The target was a Cyanovirin-N domain-containing protein from Didymosphaeriaceae.

Target sequence: MRTTLLLLSTLVAIGFATPVQQAPQPPVSCTGNQKENILVSHDYKFSPTSDTYEICNGLCFDFPAEYNNSISAIDPNDHATQTCTLYECRAGGAGAVVIGNSRVNDLRTLVPNLDKQASSILCSWTG

Starting minibinder sequence: MIEERLRELFREMQRLLRQMEEVRRRLERYYQEGASSEGERRRMAADQREMARLHKELERANAIYQALYKIANQ

A model of the two together, with the target as the first chain:
């Protein structure tokens, strides 16, 4: 076991020990045409269960703990001007995949494959 | 040729993602703090339009990238 690597990974107490934008998300309030629903599921083709979450126009929405890194199907709703991007990491991290406004029954079909890897989504529209 | 084009598109998509991040940070402030003055509401609306514009550019670049990626990997 290499102590140098462990020390680097444990340097969280310096700069990376501050919750690196992982503090609980403050409630983000948006109303009217600034919010939309998305449908998520642990299961391919949304069967047997799925859940709905509200998102705000132009903001990154971090999936709640029950869906972080555990989504296999997602539907961003079919708005004519909406487009959505899934992220493996919060805040536009690596692994960004544009899904547009299309229902995705199986995240394994994405390039890159984000099945059970997605941590956030950003959707935007003109309204 | 295809691989060079793919690299160019990937760089363009990364540039767009960085620009979107800048706009997103401003939008987060507006939603968190409120846009109480008329000037603030106008700036928020402009940034919402800019986000939508950048995001559509990203969608277009990604569509081309995906099409070429499939060709390159047949």
């Amino acid at each position: 076991m290499r102590t140098t690597l462990l020390l680097l990974s444990t340097l969280v107490a310096i700069g990376f020990a501050t919750p690196v934008q992982q503090a609980p998300q403050p409630p983000v309030s948006c109303t009217g045409n600034q919010k939309e629903n998305i449908l998520v599921s642990h299961d391919y083709k949304f069967s047997p269960t799925s859940d709905t979450y509200e998102i705000c126009n132009g903001l990154c929405f971090d999936f709640p703990a029950e869906y972080n890194n555990s989504i296999s199907a997602i539907d961003p709703n079919d708005h004519a001007t909406q487009t959505c991007t899934l992220y493996e990491c919060r805040a536009g991290g690596a692994g960004a995949v544009v899904i547009g406004n299309s229902r995705v029954n199986d995240l394994r079909t994405l390039v890159p494959n984000l099945d059970k890897q997605a941590s956030s989504i950003l959707c935007s529209w003109t309204g | 040729m295809i691989e060079e084009r793919l690299r160019e598109l990937f760089r363009e998509m990364q540039r767009l993602l960085r620009q979107m991040e800048e706009v997103r940070r401003r939008l987060e402030r507006y939603y968190q703090e409120g846009a109480s003055s008329e000037g603030e509401r106008r700036r928020m609306a402009a940034d919402q339009r800019e986000m939508a514009r950048l995001h559509k550019e990203l969608e277009r670049a990604n569509a081309i990238y995906q099409a070429l990626y499939k060709i390159a990997n047949q």

All structures and binding outcomes here were predicted computationally, and none was measured in the lab.

Compared with the starting design, the mutant carrying K56E/Y65R showed a gain in predicted affinity. Binder Y65 had made no steady contact, whereas R65 hydrogen bonded to the backbone of target A96. Binder K56 had only grazed target T81, Q82 and T83, and E56 had no lasting partner. Arginine's long reach to the backbone seemed the likelier explanation, though the substitutions were made together. This mutant became the parent, the design on which further changes were built.

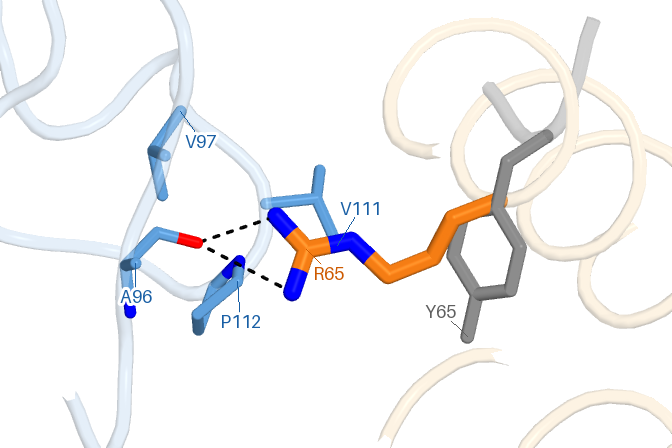
Y65R near target A96, V97, V111 and P112, with the old side chain in gray, the new one in orange and target residues in blue. In every panel, a dashed line is a polar contact in that particular model; some don't hold up in repeat predictions, and the text doesn't count them.

With L27Y/Q48T/H55S in the binder, predicted binding went down sharply. In the parent, L27 rested on target G58 and Q48 hydrogen bonded to target Q34. Binder H55 lay against target T83, C84, T85, L122 and C123, with hydrogen bonds to T85 and S124. Serine could hardly fill the space of that ring, but the mutant had no reliable placement on the target, and any of the substitutions could have contributed. The parent was kept.

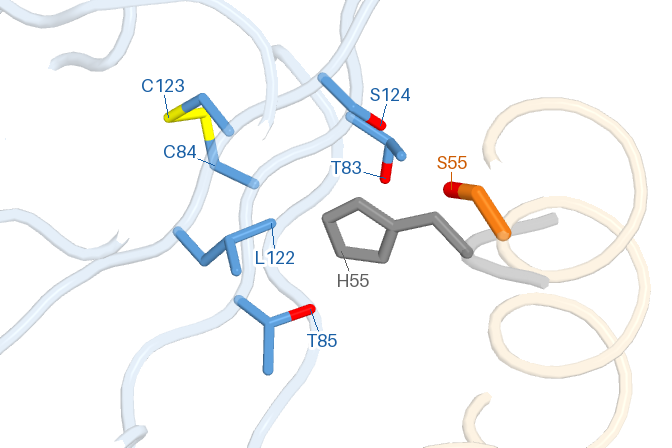
H55S, laid onto the parent's pose, among target T83, C84, T85, L122, C123 and S124.

L17F/E28D produced much weaker modelled binding and was dropped. Binder L17 had touched target Y87, while E28 lay against target L59 and formed a salt bridge with R90. Phenylalanine may have crowded the first site, or the shorter aspartate fallen short of the second, but the modelled complex was too uncertain to tell.

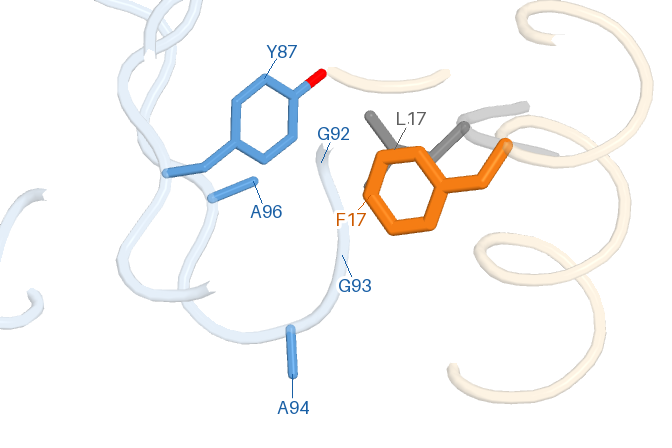
L17F beside target Y87, G92, G93, A94 and A96.

The M51F/L58E mutant was predicted to come out far behind the parent. Binder M51 had sat against target G58 and L122, and binder L58 against target T85 and V98. No convincing bound arrangement emerged. Burying a charge beside valine is usually costly, and a rigid ring may not fit where flexible methionine did, so both changes were suspect and neither was kept.

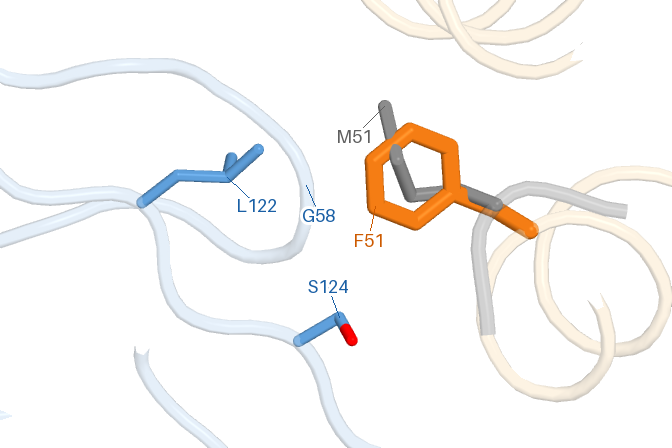
M51F next to target G58, L122 and S124.

Relative to the parent, the binder carrying L58F alone showed a large loss of predicted affinity. The ring met target Y87 and A96 instead of T85 and V98. Other contacts rearranged too: despite a few gains, binder L17 lost target Y87, M51 lost target L122 and H55 lost target C123. Being hydrophobic was apparently not enough here without the right size and shape, and leucine stayed.

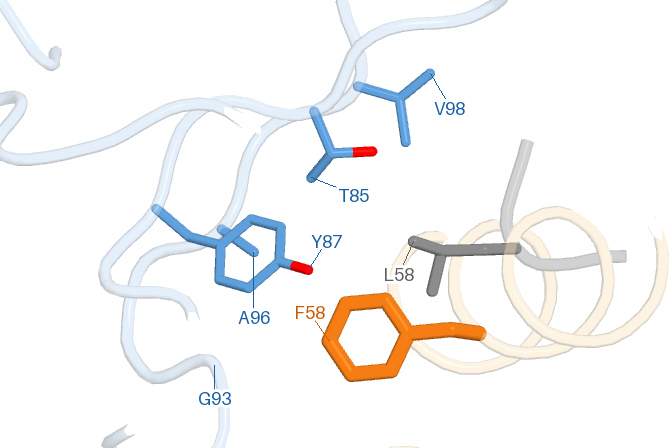
L58F with target T85, Y87, G93, A96 and V98.

When N62F was made in the binder, computed binding went down. N62 had both touched target V98 and hydrogen bonded to its backbone. Phenylalanine, whose side chain cannot make that bond, lay against target T85, G93 and A96 instead. Binder L17 also left target Y87, and E28 lost its salt bridge to target R90. The new contacts seemed not to repay these losses, so asparagine was retained.

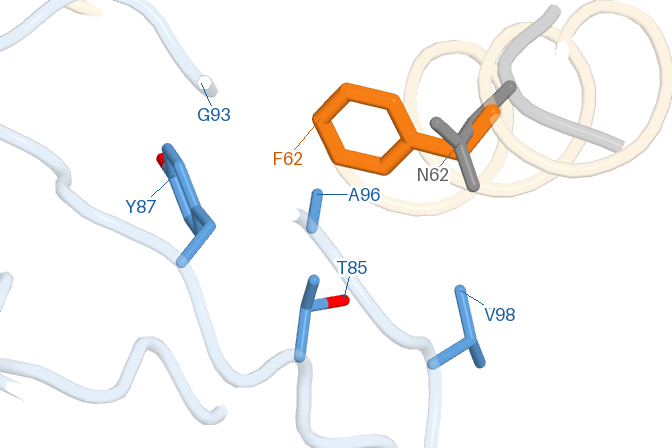
N62F near target T85, G93, A96 and V98, with the old binder laid onto the new pose.

What Q32A/E59Y produced was far weaker predicted binding. Binder Q32 had leaned on target V28, whereas alanine only brushed target S29. Binder Y59 touched target V98 just as glutamate had. Farther off, binder E28 lost its salt bridge and M51 parted from target L122. These changes did not clearly account for so large a drop, and the pair was discarded.

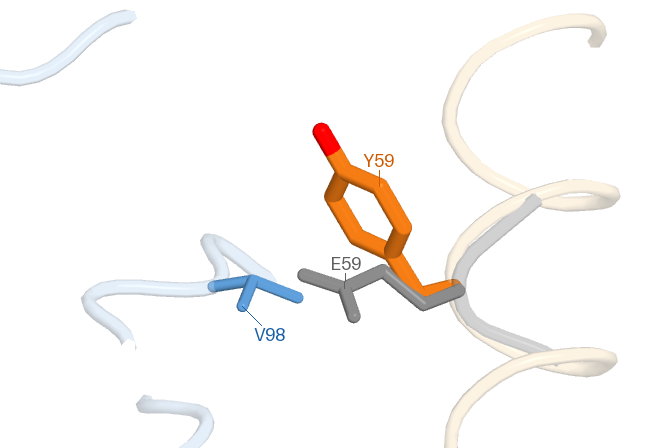
E59Y against target V98, with the old binder superposed on the new pose.

If tested, Q14Y/M51K/H55Y would be expected to fall well behind the parent. Binder Q14 had scarcely reached target G92, but M51 and H55 both met target L122. The mutant, which could not be placed with confidence, brought a charge toward that leucine and a larger ring into the histidine's site. Either might have disrupted the fit, and the parent stood.

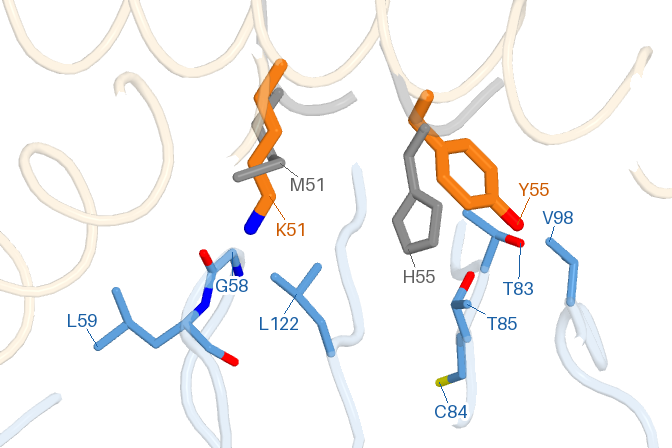
H55Y and M51K on the parent's pose, with target G58, T83, C84, T85 and L122.

Against the parent, E28Q/H55M/Y69L showed a steep loss of modelled affinity and was set aside. The substitutions removed the charge that paired with target R90, the ring that hydrogen bonded to target T85 and S124, and the aromatic side chain on target V111. With no dependable pose, their effects could not be separated, although replacing H55 had again coincided with a large loss.

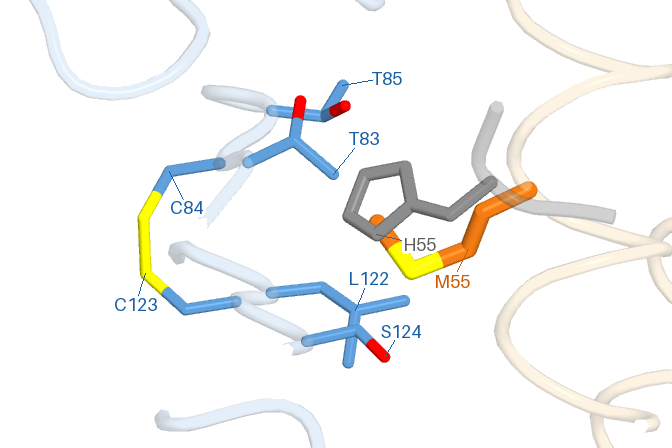
H55M surrounded by target T83, C84, T85, L122, C123 and S124.

With E21D in the binder, predicted binding went up. E21 had no steady target contact, and the shorter aspartate only just reached target C89, while binder L17 picked up target A96. Trimming the side chain while keeping its charge may have let the first helix settle better, but the contacts offered little explanation. This mutant became the parent.

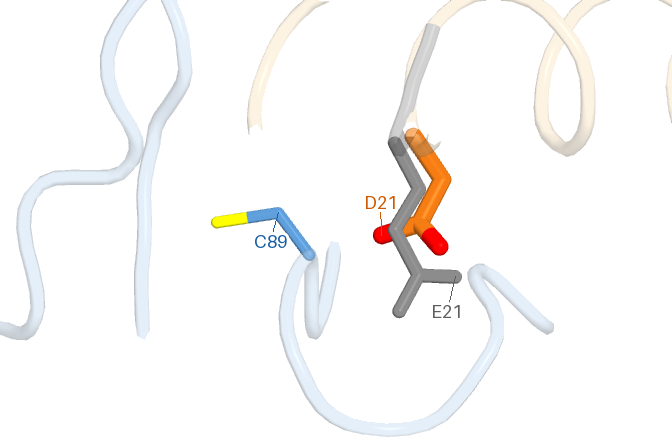
E21D beside target C89.

A52W produced weaker computed binding. Binder A52 had skimmed target S124, W125 and T126, and tryptophan pressed against these and hydrogen bonded to the backbone of target T81. But the binder shifted, so that L17 lost target Y87 and A96, and R24 lost target C60. A richer local contact probably came at the expense of the wider fit, and alanine was kept.

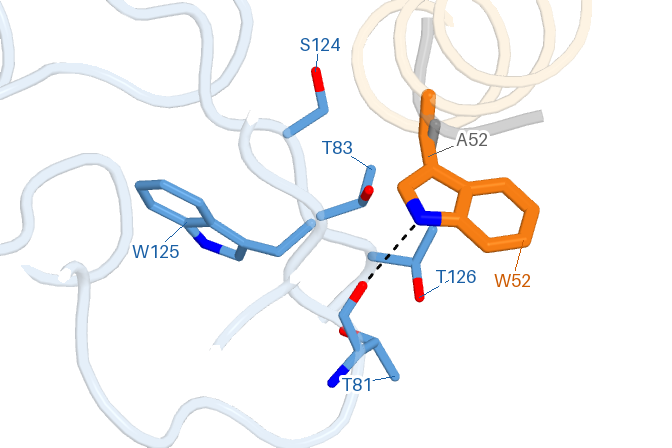
A52W with target T81, T83, S124, W125 and T126.

M51E came out far behind the parent in the prediction, with no trustworthy bound pose, and was rejected. Here position 51 changed alone, showing that it mattered in its own right. Methionine had covered target G58 and L122, a largely nonpolar patch that presumably offered glutamate nothing in return for shedding its water.

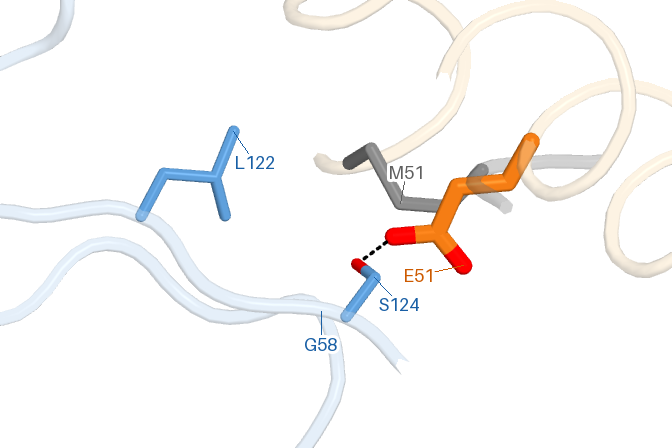
M51E facing target G58, L122 and S124.

In comparison with the parent, the binder carrying N62S/R65Y showed a large drop in predicted affinity. S62 still touched target V98, but the restored tyrosine gave up arginine's hydrogen bond to the backbone of target A96 and found no steady partner. That fitted a useful role for R65, although the serine could have shared the blame. Neither substitution was carried forward.

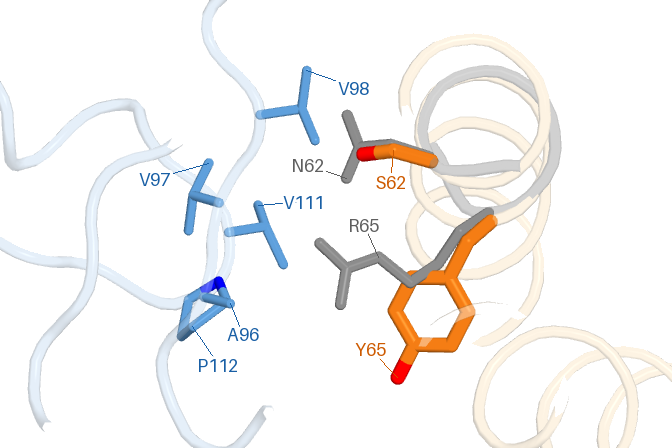
N62S and R65Y along target A96, V97, V98, V111 and P112.

When M51Q was introduced, modelled binding went down, though less than with glutamate. Glutamine kept contact with target G58 and even hydrogen bonded to its backbone, but no longer covered target L122. A neutral side chain thus seemed easier to accommodate than a charged one, yet the added bond apparently could not replace the hydrophobic contact. Methionine remained.

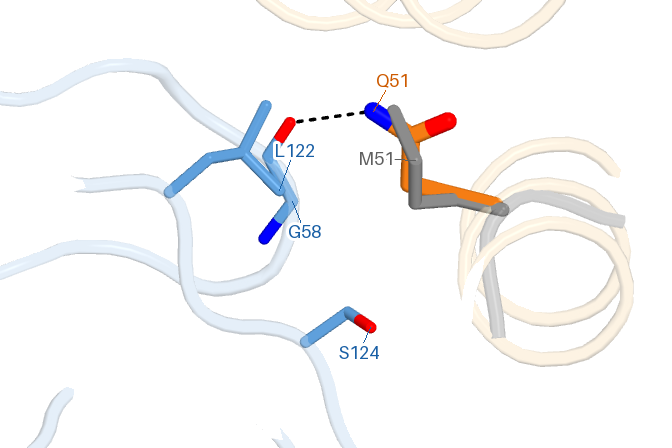
M51Q alongside target G58, L122 and S124.

R24S/Q48L/E56K produced tighter predicted binding. Binder R24 had touched target C60 and L122 but sat close to the like charge of target R90. Serine removed that likely repulsion and hydrogen bonded to the backbone of target G58 and C60. Binder L48 traded glutamine's hydrogen bond to target Q34 for contact with N57, and position 56 returned to lysine, still without a steady partner. The serine offered the clearest rationale, but was never tried alone. All three substitutions entered the new parent.

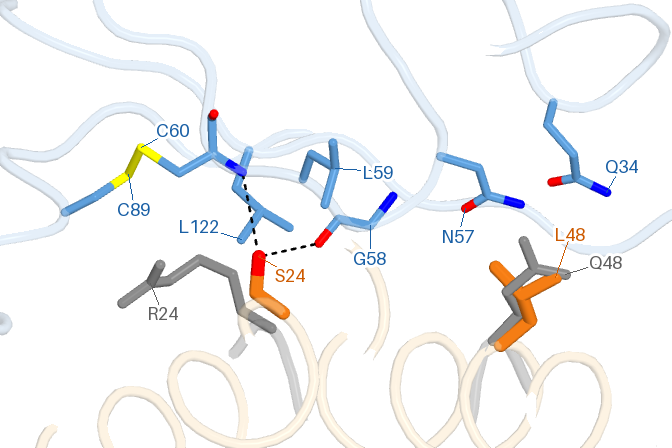
R24S and Q48L with target Q34, N57, G58, C60 and L122.

F10W/L58G/N62F was predicted to land far behind this parent and was not adopted. Binder F10 had rested on target A94, which tryptophan merely grazed. Glycine at binder position 58 gave up target T85 and most of the contact with V98, and may also have destabilized its helix. F62 spread over target A96, V97 and V98 but lacked asparagine's backbone hydrogen bond, and binder R65 lost its bond to A96.

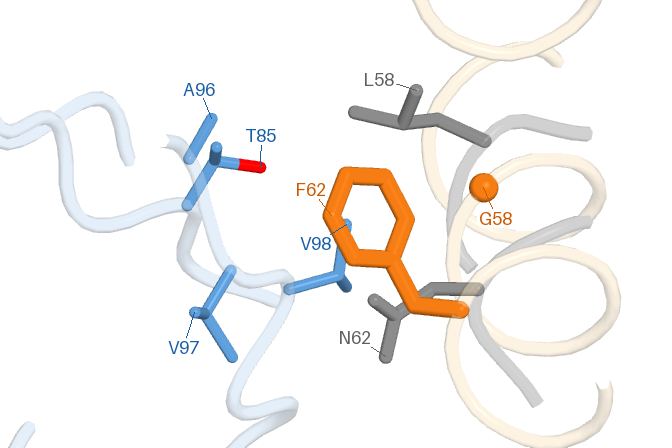
N62F and L58G over target T85, A96, V97 and V98.

Next to the parent, the L27F/E28T mutant showed a large loss of computed affinity and was dropped. Binder F27 extended leucine's contact with target G58 to L59, while T28 hardly reached L59, where glutamate had rested. Despite some gains elsewhere, binder Q32, M51 and H55 lost target V28, G58 and C84, respectively. Extra bulk, shorter reach or threonine's poor fit in helices could each have contributed.

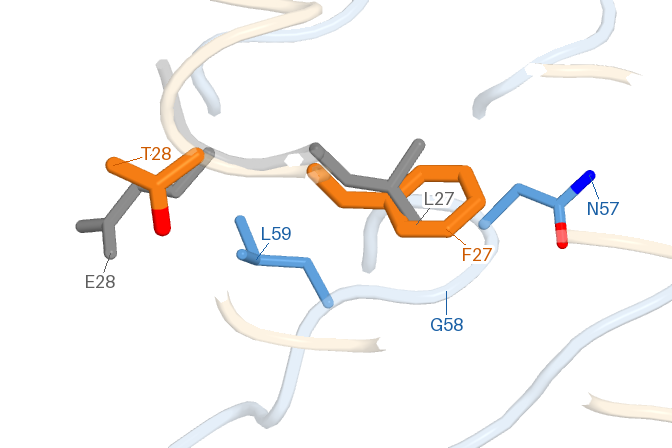
L27F and E28T beside target N57, G58 and L59.

The best design overall carried E21D/R24S/Q48L/Y65R, with position 56 back at its original lysine, and was predicted to bind far better than the start.

Final sequence: MIEERLRELFREMQRLLRQMDEVSRRLERYYQEGASSEGERRRMAADLREMARLHKELERANAIRQALYKIANQ

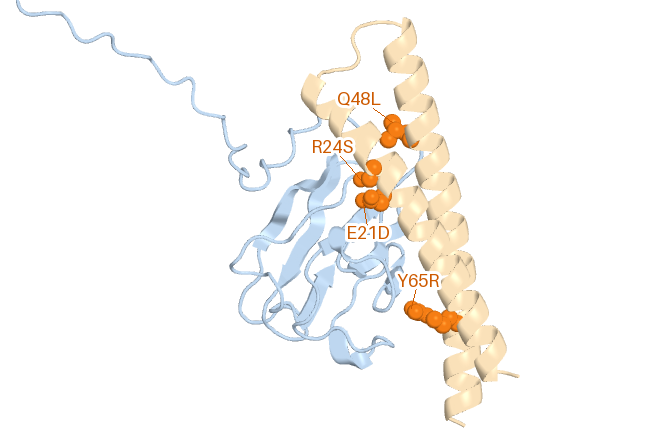
The final complex, with the target in pale blue, the binder in pale orange and side chains that differ from the start as orange spheres.

The predictions favored a binder whose two contacting helices laid closely fitted side chains across the target's strands and loops. At the center, they favored histidine at binder position 55, bonding to target T85 and S124, flexible, nonpolar methionine at 51 over target G58 and L122, and leucine at 58 on target T85 and V98. Single substitutions supported the choices at 51 and 58, whereas H55 was only changed in combination. On the first helix, L17, L27, E28 and the unvaried Y31 supplied further contact.

Around that center, the favored design had polar side chains bonding to the target's backbone: binder S24 to target G58 and C60, N62 to V98, R65 to A96 and Q66 to V111. The shorter acid was preferred at binder position 21, and leucine was accommodated at 48. The predictions argued against polar or charged replacements for M51, and against large aromatic rings at 52, 58 and 62, which made new contacts while disturbing existing ones. More tentatively, they also favored keeping positive charge away from target R90.